# Tuning a nanobody against an actinomycete thioesterase

The target is a thioesterase superfamily protein from Actinomycetes. The site of interest spans several beta strands and neighbouring loops, where hydrophobic and charged side chains lie close together.

Target sequence: MTDEQLRTRHGKSLRYMFTKVPFVAALGLELVQWDTEGVVTVRMPVSDLADNGGGTPHGGAIATLLDTAGAAAVWNGHDYERGTKGSTVSLSVNYLGAARGEAVTAEARCVRRARELNYALIEAVSESGRPVASAILTYRIVP

Starting nanobody: QVQLVESGGGVVQPGRSLRLSCAASGFIFSQRPMGWYRQAPGKQRELVASILSSPGVTNYADSVKGRFTISRDNSKNTMYLQMNSLKPEDTAVYYCATIIFELFGYEEYWGQGTQVTVSS

Modelled complex:
């Protein structure tokens, strides 16, 4: 596989995640940047679905943003000879602040690729730049 | 050590322009969100504009939209605020700020501020 063919396939994997995964699509999660392999930026807009009932994002919606961004960072630069079927093994979230009436942006970096296990760090800020959450994701990819 | 140093404040007449600079050091500037805040006498500090790291998405307070422009130059570790059509209500001390994530939290860093006074 040429480098160009590989990058095209990375793009297809990411597009699928943000357009064909129903929960991701329902929250309106948007892939904003993926130009650097192993790095992505994802935006969660303000929505009623994501609301905790008090004008800030539900903790589960934040966790979905972090999980989705971390997984996307893993796929962005993935060697498909190692596998094509992925799943989250663990997600550890630090909730650091509320995003009242603001979109939330997560930047994720894949920091380690073992045989099947992949590790990502995720940092999320509100649209005004305030800390919202951070996370560590372990993501498994198998044939 | 993290340092943020504002410059470019001053006294100007209404309708004039000023350009603020925030020189940053002690951290990876290109990876951090940056913001401009202001505090007028007797008022709470408020966000004026913010710019994220990647992509550089900007956000503005309603009171400054269309008049102020935030930007960053990662090669110079500097954030800017171009303030056009200044009004007396823009009079305040302007601060630059950032956040840096730690293992189990974050730290906020603030500059010392630069005074902007809009009066005749």
């Amino acid at each position: 596989m040429t480098d160009e063919q590989l990058r095209t396939r990375h793009g297809k994997s990411l597009r699928y995640m943000f357009t064909k995964v129903p929960f991701v699509a329902a929250l309106g999660l948007e892939l904003v940047q993926w130009d650097t392999e192993g790095v992505v930026t994802v935006r969660m807009p303000v929505s009623d679905l994501a609301d905790n009932g008090g004008g800030t994002p539900h903790g589960g919606a934040i966790a979905t943003l972090l999980d989705t961004a971390g997984a996307a960072a893993v796929w962005n630069g993935h060697d498909y000879e190692r596998g094509t079927k992925g799943s989250t093994v663990s997600l550890s979230v630090n909730y650091l602040g509320a995003a009242r009436g603001e979109a939330v942006t997560a930047e994720a970096r894949c920091v380690r690729r073992a045989r099947e296990l992949n590790y990502a760090l995720i940092e999320a800020v509100s649209e005004s730049g305030r800390p919202v959450a951070s996370a560590i994701l372990t993501y498994r990819i198998v044939p | 050590q993290v340092q943020l140093v504002e410059s470019g404040g001053g006294v100007v007449q209404p309708g004039r322009s000023l350009r603020l600079s925030c020189a940053a050091s002690g951290f990876i500037f290109s990876q951090r969100p940056m913001g401009w805040y202001r505090q007028a006498p007797g008022k709470q500090r408020e966000l004026v504009a913010s710019i994220l790291s990647s992509p550089g998405v900007t956000n503005y307070a309603d009171s400054v939209k269309g008049r102020f422009t935030i930007s960053r130059d990662n090669s110079k570790n500097t954030m800017y605020l171009q303030m056009n059509s200044l009004k007396p209500e823009d009079t305040a001390v302007y601060y630059c700020a950032t956040i840096i994530f730690e293992l189990f939290g974050y730290e906020e860093y603030w500059g010392q501020g630069t005074q902007v006074t809009v009066s005749s």

All structures and binding effects here are computed rather than measured. Numbering is sequential along each chain, not an antibody scheme. Mutations always belong to the binder, and each candidate is built on the best design so far.

## CDR2 beside the target's strands

The first candidate carries S54T, at a serine that forms a backbone hydrogen bond with target T41. In predicted binding, it is on par with the starting design and is not kept. The threonine hydrogen-bonds to T41 and rests against target Q33, a contact that apparently adds little.

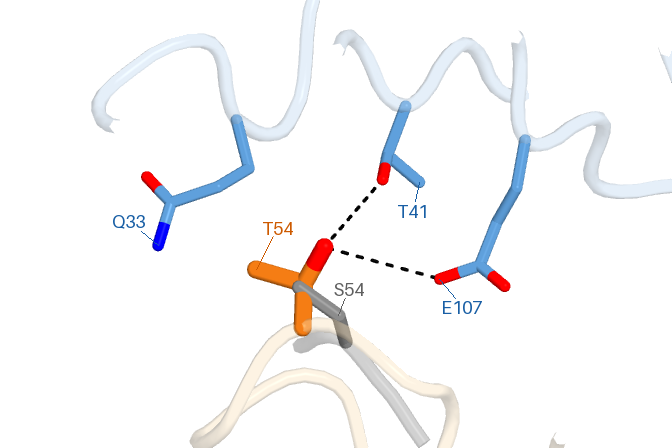
S54T near target Q33, T41 and E107, with the old side chain gray, the new one orange and target residues blue. These views use one predicted model apiece and draw its polar contacts as dashes; only those that persist from model to model count as bonds in the text.

## CDR3 around target L96 and P131

S50N/I99L/F101N changes a CDR2 serine lying against target S128, an isoleucine on target P131, and a phenylalanine touching target L96, E123, V125 and P131. Carrying these mutations, the nanobody is predicted to be a far weaker binder. It has no reliable bound position, and this candidate alone cannot assign the blame.

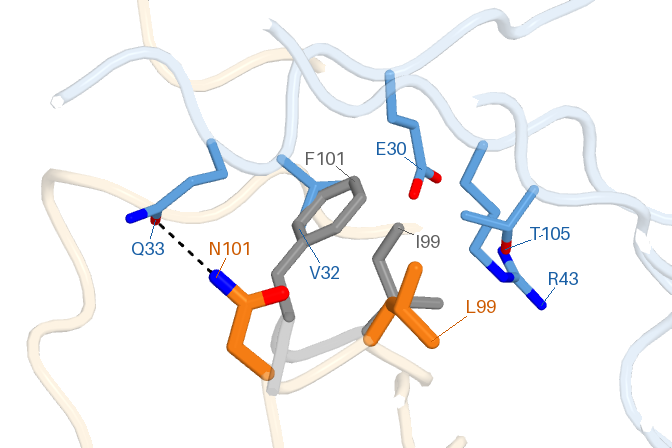
F101N and I99L, with the earlier binder superimposed, near target V32, Q33 and T105.

F101R/Y106S/E108Y replaces that phenylalanine, a tyrosine on target L96 and P131, and a glutamate salt-bridged to target R130. With these included, the binder is expected to fall far short of the starting design. Its placement becomes uncertain, plausibly because two aromatic rings on a hydrophobic patch give way to polar groups.

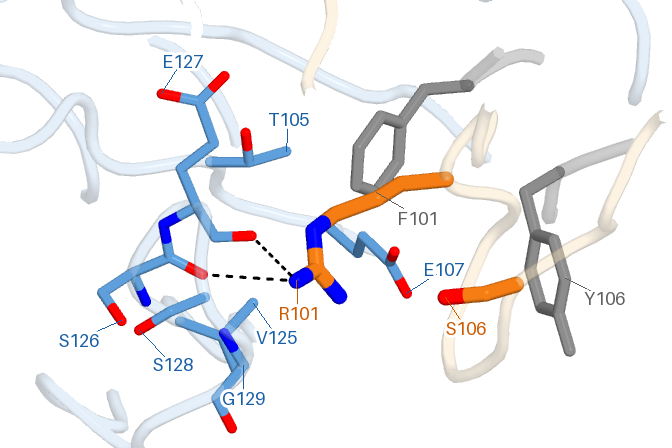
F101R and Y106S, with the earlier binder superimposed, near target T105, E107 and V125 through G129.

Y106M changes only the tyrosine covering target L96 and P131. Should it be made, modelled recognition deteriorates sharply. No dependable complex emerges, suggesting that flexible methionine substitutes poorly for the ring in this setting.

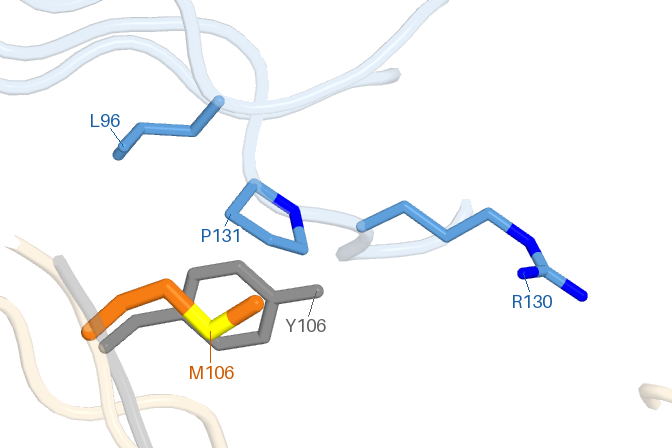
Y106M beside target L96, R130 and P131.

I99G removes the side chain that meets target P131. According to the structural model, it greatly decreases binding. The binder's position is unresolved; glycine may both leave a gap and loosen CDR3.

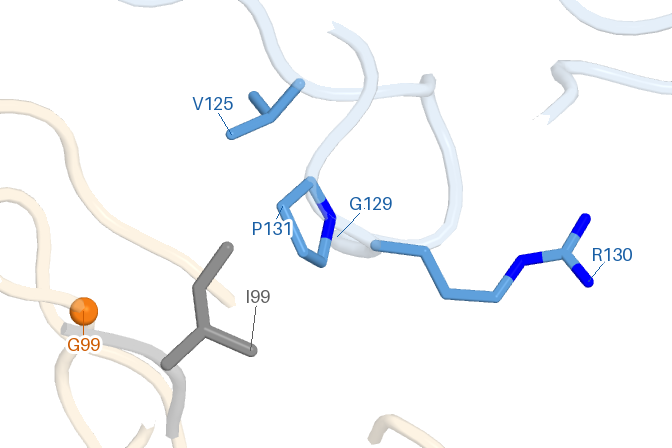
I99G beside target V125, G129, R130 and P131.

F101N alone replaces the ring lying among target L96, E123, V125 and P131. If it is applied, predicted binding drops steeply. Again no convincing arrangement appears, probably because a small polar amide cannot cover this largely nonpolar surface. The starting design remains the best so far.

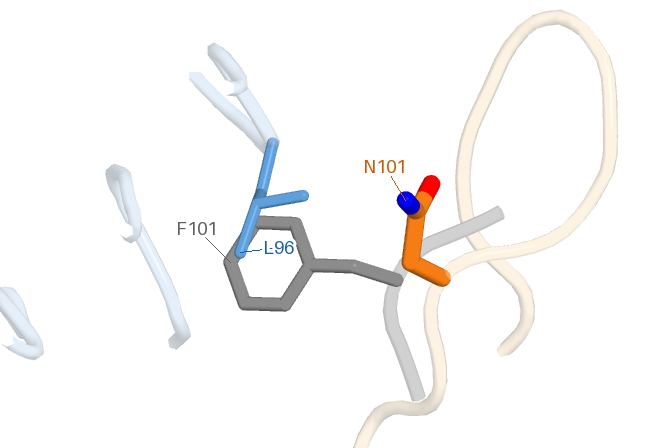
F101N, with the earlier binder superimposed, near target L96.

## CDR1 facing target V125 and R109

P33Y replaces a proline that only grazes target V125 and G129. In predicted binding, it makes the nanobody superior to the starting design, and it is carried forward. The tyrosine settles on V125, likely covering hydrophobic surface that proline hardly reaches.

Other contacts shift too. Binder Y37 gains a hydrogen bond to the backbone of target G129, binder V57 meets target Q33, and binder R32 no longer sits near the like charge of target R109. Meanwhile, binder L52 eases off target T105, and binder E108 loses its salt bridge to target R130.

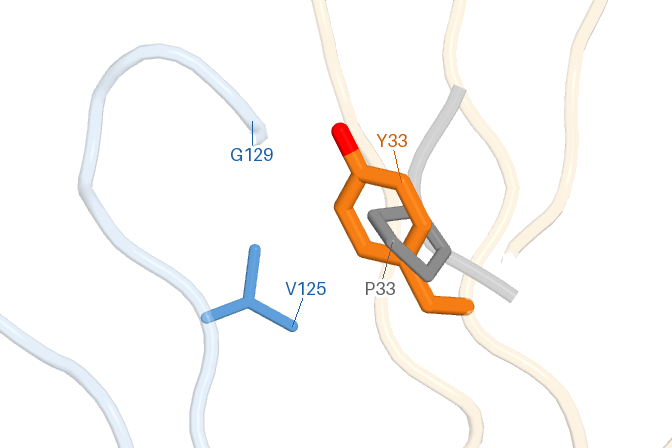
P33Y beside target V125 and G129.

Q31E places a negative charge where glutamine leans on target R109. Carrying it, the nanobody is expected to bind much like the best design so far, which stays unchanged. The glutamate touches R109 without forming a salt bridge: neighbouring opposite charges do not automatically pair.

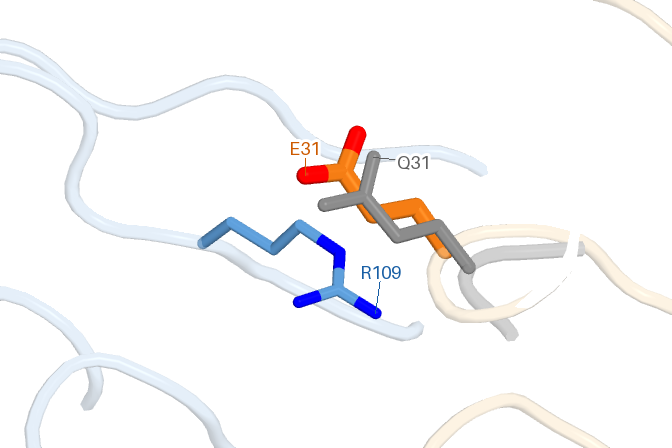
Q31E beside target R109.

## Hydrophobic contacts of CDR2 and CDR3

V57I enlarges a valine touching target V32 and Q33. With it included, the binder is predicted to underperform the best design so far, so valine stays. Isoleucine touches the same residues, and the contacts do not explain the loss.

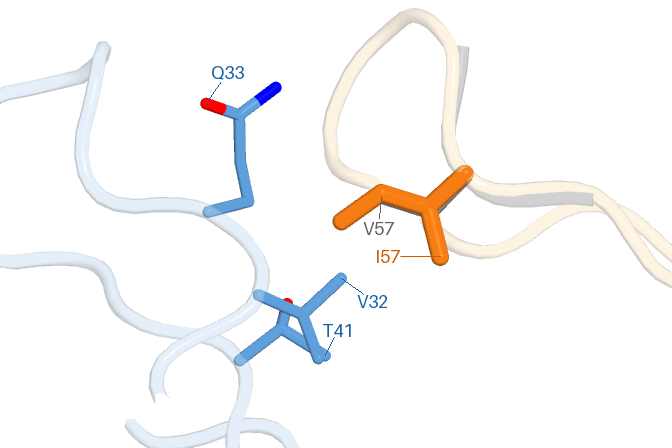
V57I beside target V32, Q33 and T41.

L52Y/F101S/F104R alters a leucine skimming target T41, T105 and E107, the phenylalanine on target L96, E123, V125, P131 and S134, and another that brushes target N94. Should these mutations be made, computed recognition deteriorates severely, and they are dropped. No trustworthy pose remains. Losing binder F101 could suffice, as F101N suggests, so little can be concluded about the other two.

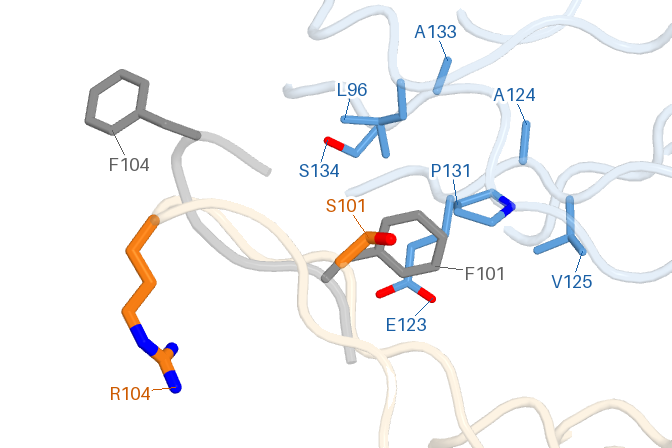
F101S and F104R near target L96, E123, V125, P131 and S134.

L52F changes only the leucine at the fringe of target T41, T105 and E107. According to the structural model, it greatly increases binding, and it joins P33Y in the best design so far. The phenylalanine lies against target T105, E107 and V125, probably filling space that leucine leaves open.

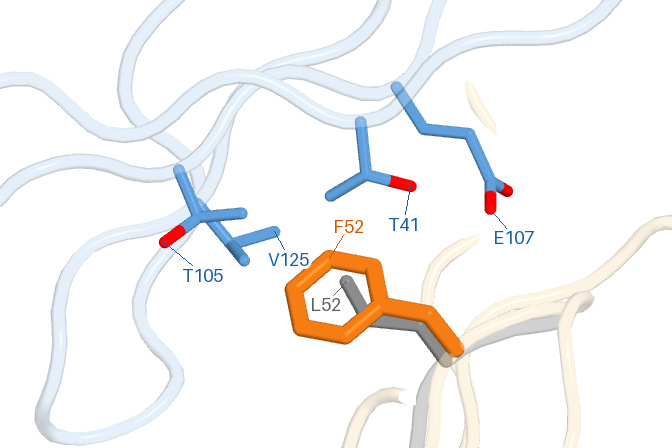
L52F beside target T41, T105, E107 and V125.

Y106L puts a branched aliphatic side chain in place of the ring on target L96 and P131. If it is applied, predicted binding falls sharply, so tyrosine stays. Leucine reaches both residues, leaving the loss unexplained by contact partners alone; the detailed fit may matter.

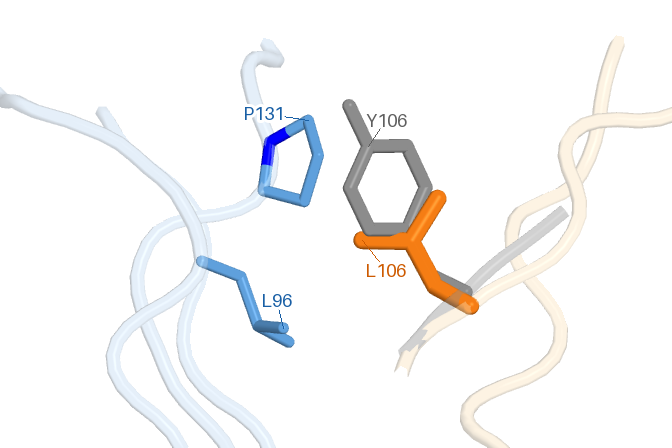
Y106L beside target L96 and P131.

## Around target Q33, N94 and E123

R32K/S54T/P55G changes an arginine salt-bridged to target E123, a serine now only glancing off target Q33 and E107, and a proline with no lasting target contact. In modelled binding, the combination is superior to the best design so far, and all three mutations are kept. Lysine preserves the salt bridge, threonine hydrogen-bonds to Q33, and glycine has no steady partner. Glycine might help CDR2 position the threonine, which made little difference alone earlier, but no single mutation can be credited.

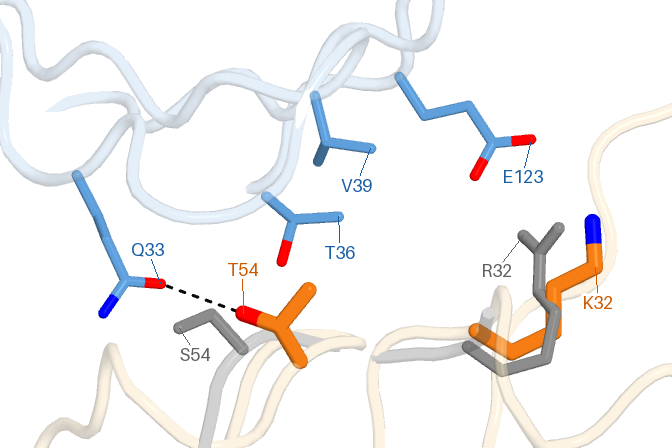
S54T and R32K near target Q33, T36, V39 and E123.

V57W/E102H/Y106V replaces a valine on target V32, Q33 and T41, a glutamate just reaching target N94, and the tyrosine on target L96 and P131. Carrying these, the nanobody is predicted to bind about as well as the best design so far, and they are not adopted.

Tryptophan contacts V32 and T41, histidine still only brushes N94, and valine retains both of the tyrosine's partners. Elsewhere, binder F52 meets target T41, binder G56 forms a backbone hydrogen bond with target Q33, and binder E108 touches target P131. These gains may offset losing the tyrosine, or valine may simply fit better than leucine or methionine.

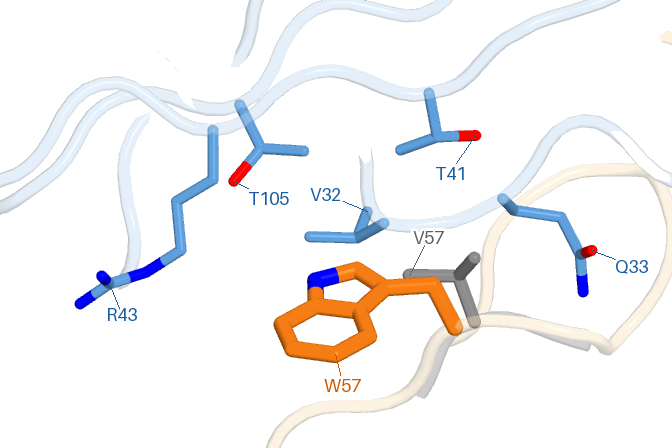
V57W beside target V32, Q33, T41, R43 and T105.

## The loops over target E107, R109 and V125

Y33A trims away the ring resting on target V125. With alanine there, the binder is expected to underperform the best design so far, so tyrosine is retained. The methyl group makes no persistent contact, presumably being too short.

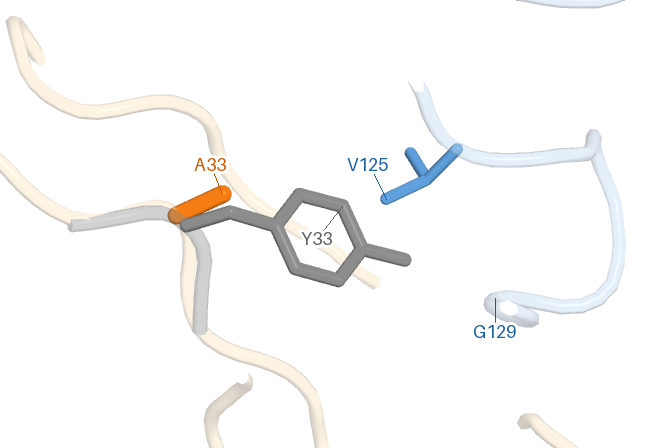
Y33A beside target V125 and G129.

S53R/F101A/Y106M changes a serine hydrogen-bonded to target E107 and R109, along with both rings covering target L96 and P131. Should these mutations be made, predicted recognition deteriorates drastically, and they are discarded. The binder has no well-defined placement. Earlier single mutations at positions 101 and 106 point to the lost rings, leaving the arginine's effect unknown.

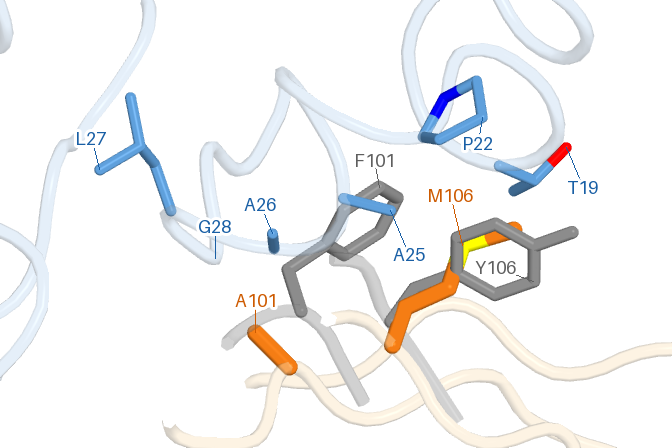
F101A and Y106M, with the earlier binder superimposed, near target T19, P22, A25 and L27.

Y33F removes just the hydroxyl from the tyrosine on target V125. According to the structural model, it leaves binding essentially unaffected, and it is not carried forward. Phenylalanine contacts target V125 and G129, suggesting that the ring is the useful part.

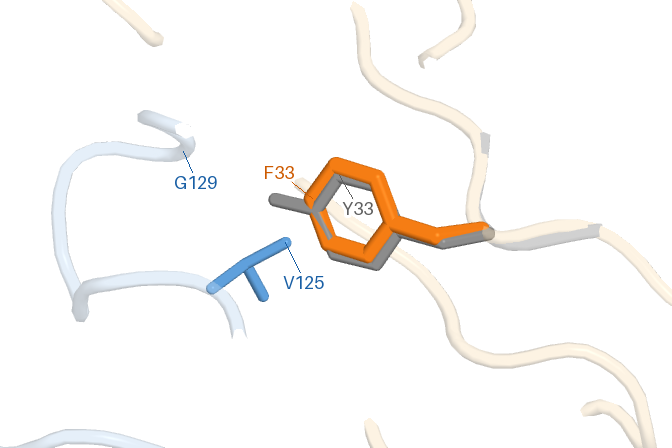
Y33F beside target V125 and G129.

Q31F/Y33V/T54S alters the glutamine on target R109, the tyrosine on target V125 and the threonine hydrogen-bonded to target Q33. If it is applied, computed binding goes down steeply. Phenylalanine still touches R109 and serine keeps the hydrogen bond, but valine scarcely reaches target E107 and V125. The missing ring likely contributes, although the three effects cannot be separated.

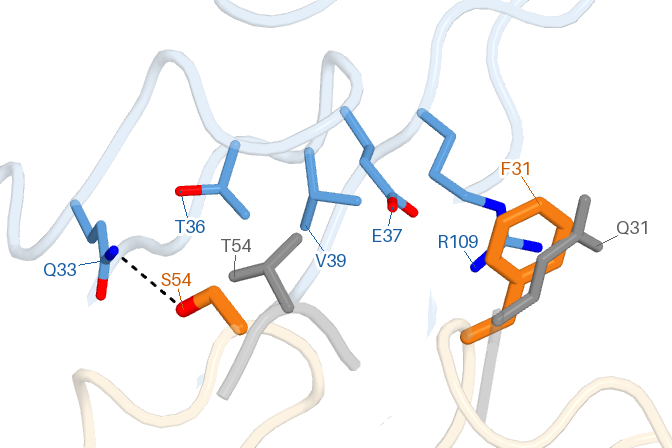
T54S and Q31F near target Q33, T36, E37, V39 and R109.

## The whole interface

The best design overall carries R32K/P33Y/L52F/S54T/P55G. It is predicted to bind far better than the starting nanobody, with a confidently modelled interface.

Final nanobody: QVQLVESGGGVVQPGRSLRLSCAASGFIFSQKYMGWYRQAPGKQRELVASIFSTGGVTNYADSVKGRFTISRDNSKNTMYLQMNSLKPEDTAVYYCATIIFELFGYEEYWGQGTQVTVSS

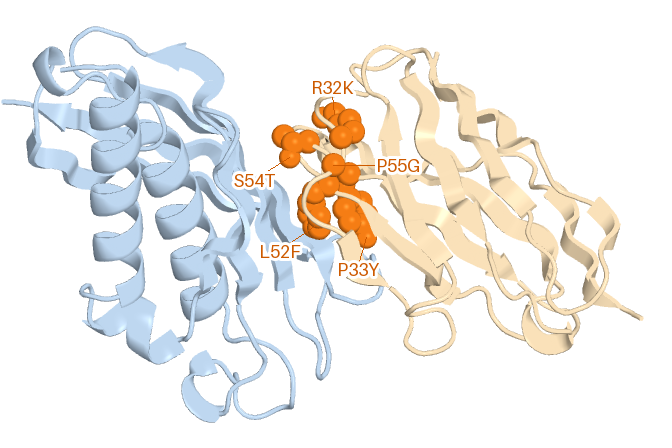
The final complex, with the target pale blue, the binder pale orange and the mutated side chains as orange spheres.

The predictions favor aromatic coverage of this target's exposed hydrophobic surface. Binder position 33 suits tyrosine or phenylalanine over target V125, and position 52 suits phenylalanine across target T105, E107 and V125. In CDR3, they favor keeping I99, F101 and Y106 around target L96 and P131.

Polar contacts surround this core. Binder K32 pairs with target E123, binder S53 hydrogen-bonds to target E107 and R109, and binder T54 to target Q33, although K32, T54 and G55 are favored only as a set.

The predictions argue against small side chains at binder positions 33 and 99, small or polar ones at 101, and isoleucine at 57. At 106 they disfavor methionine and leucine, while valine is tolerated in the one combination that includes it.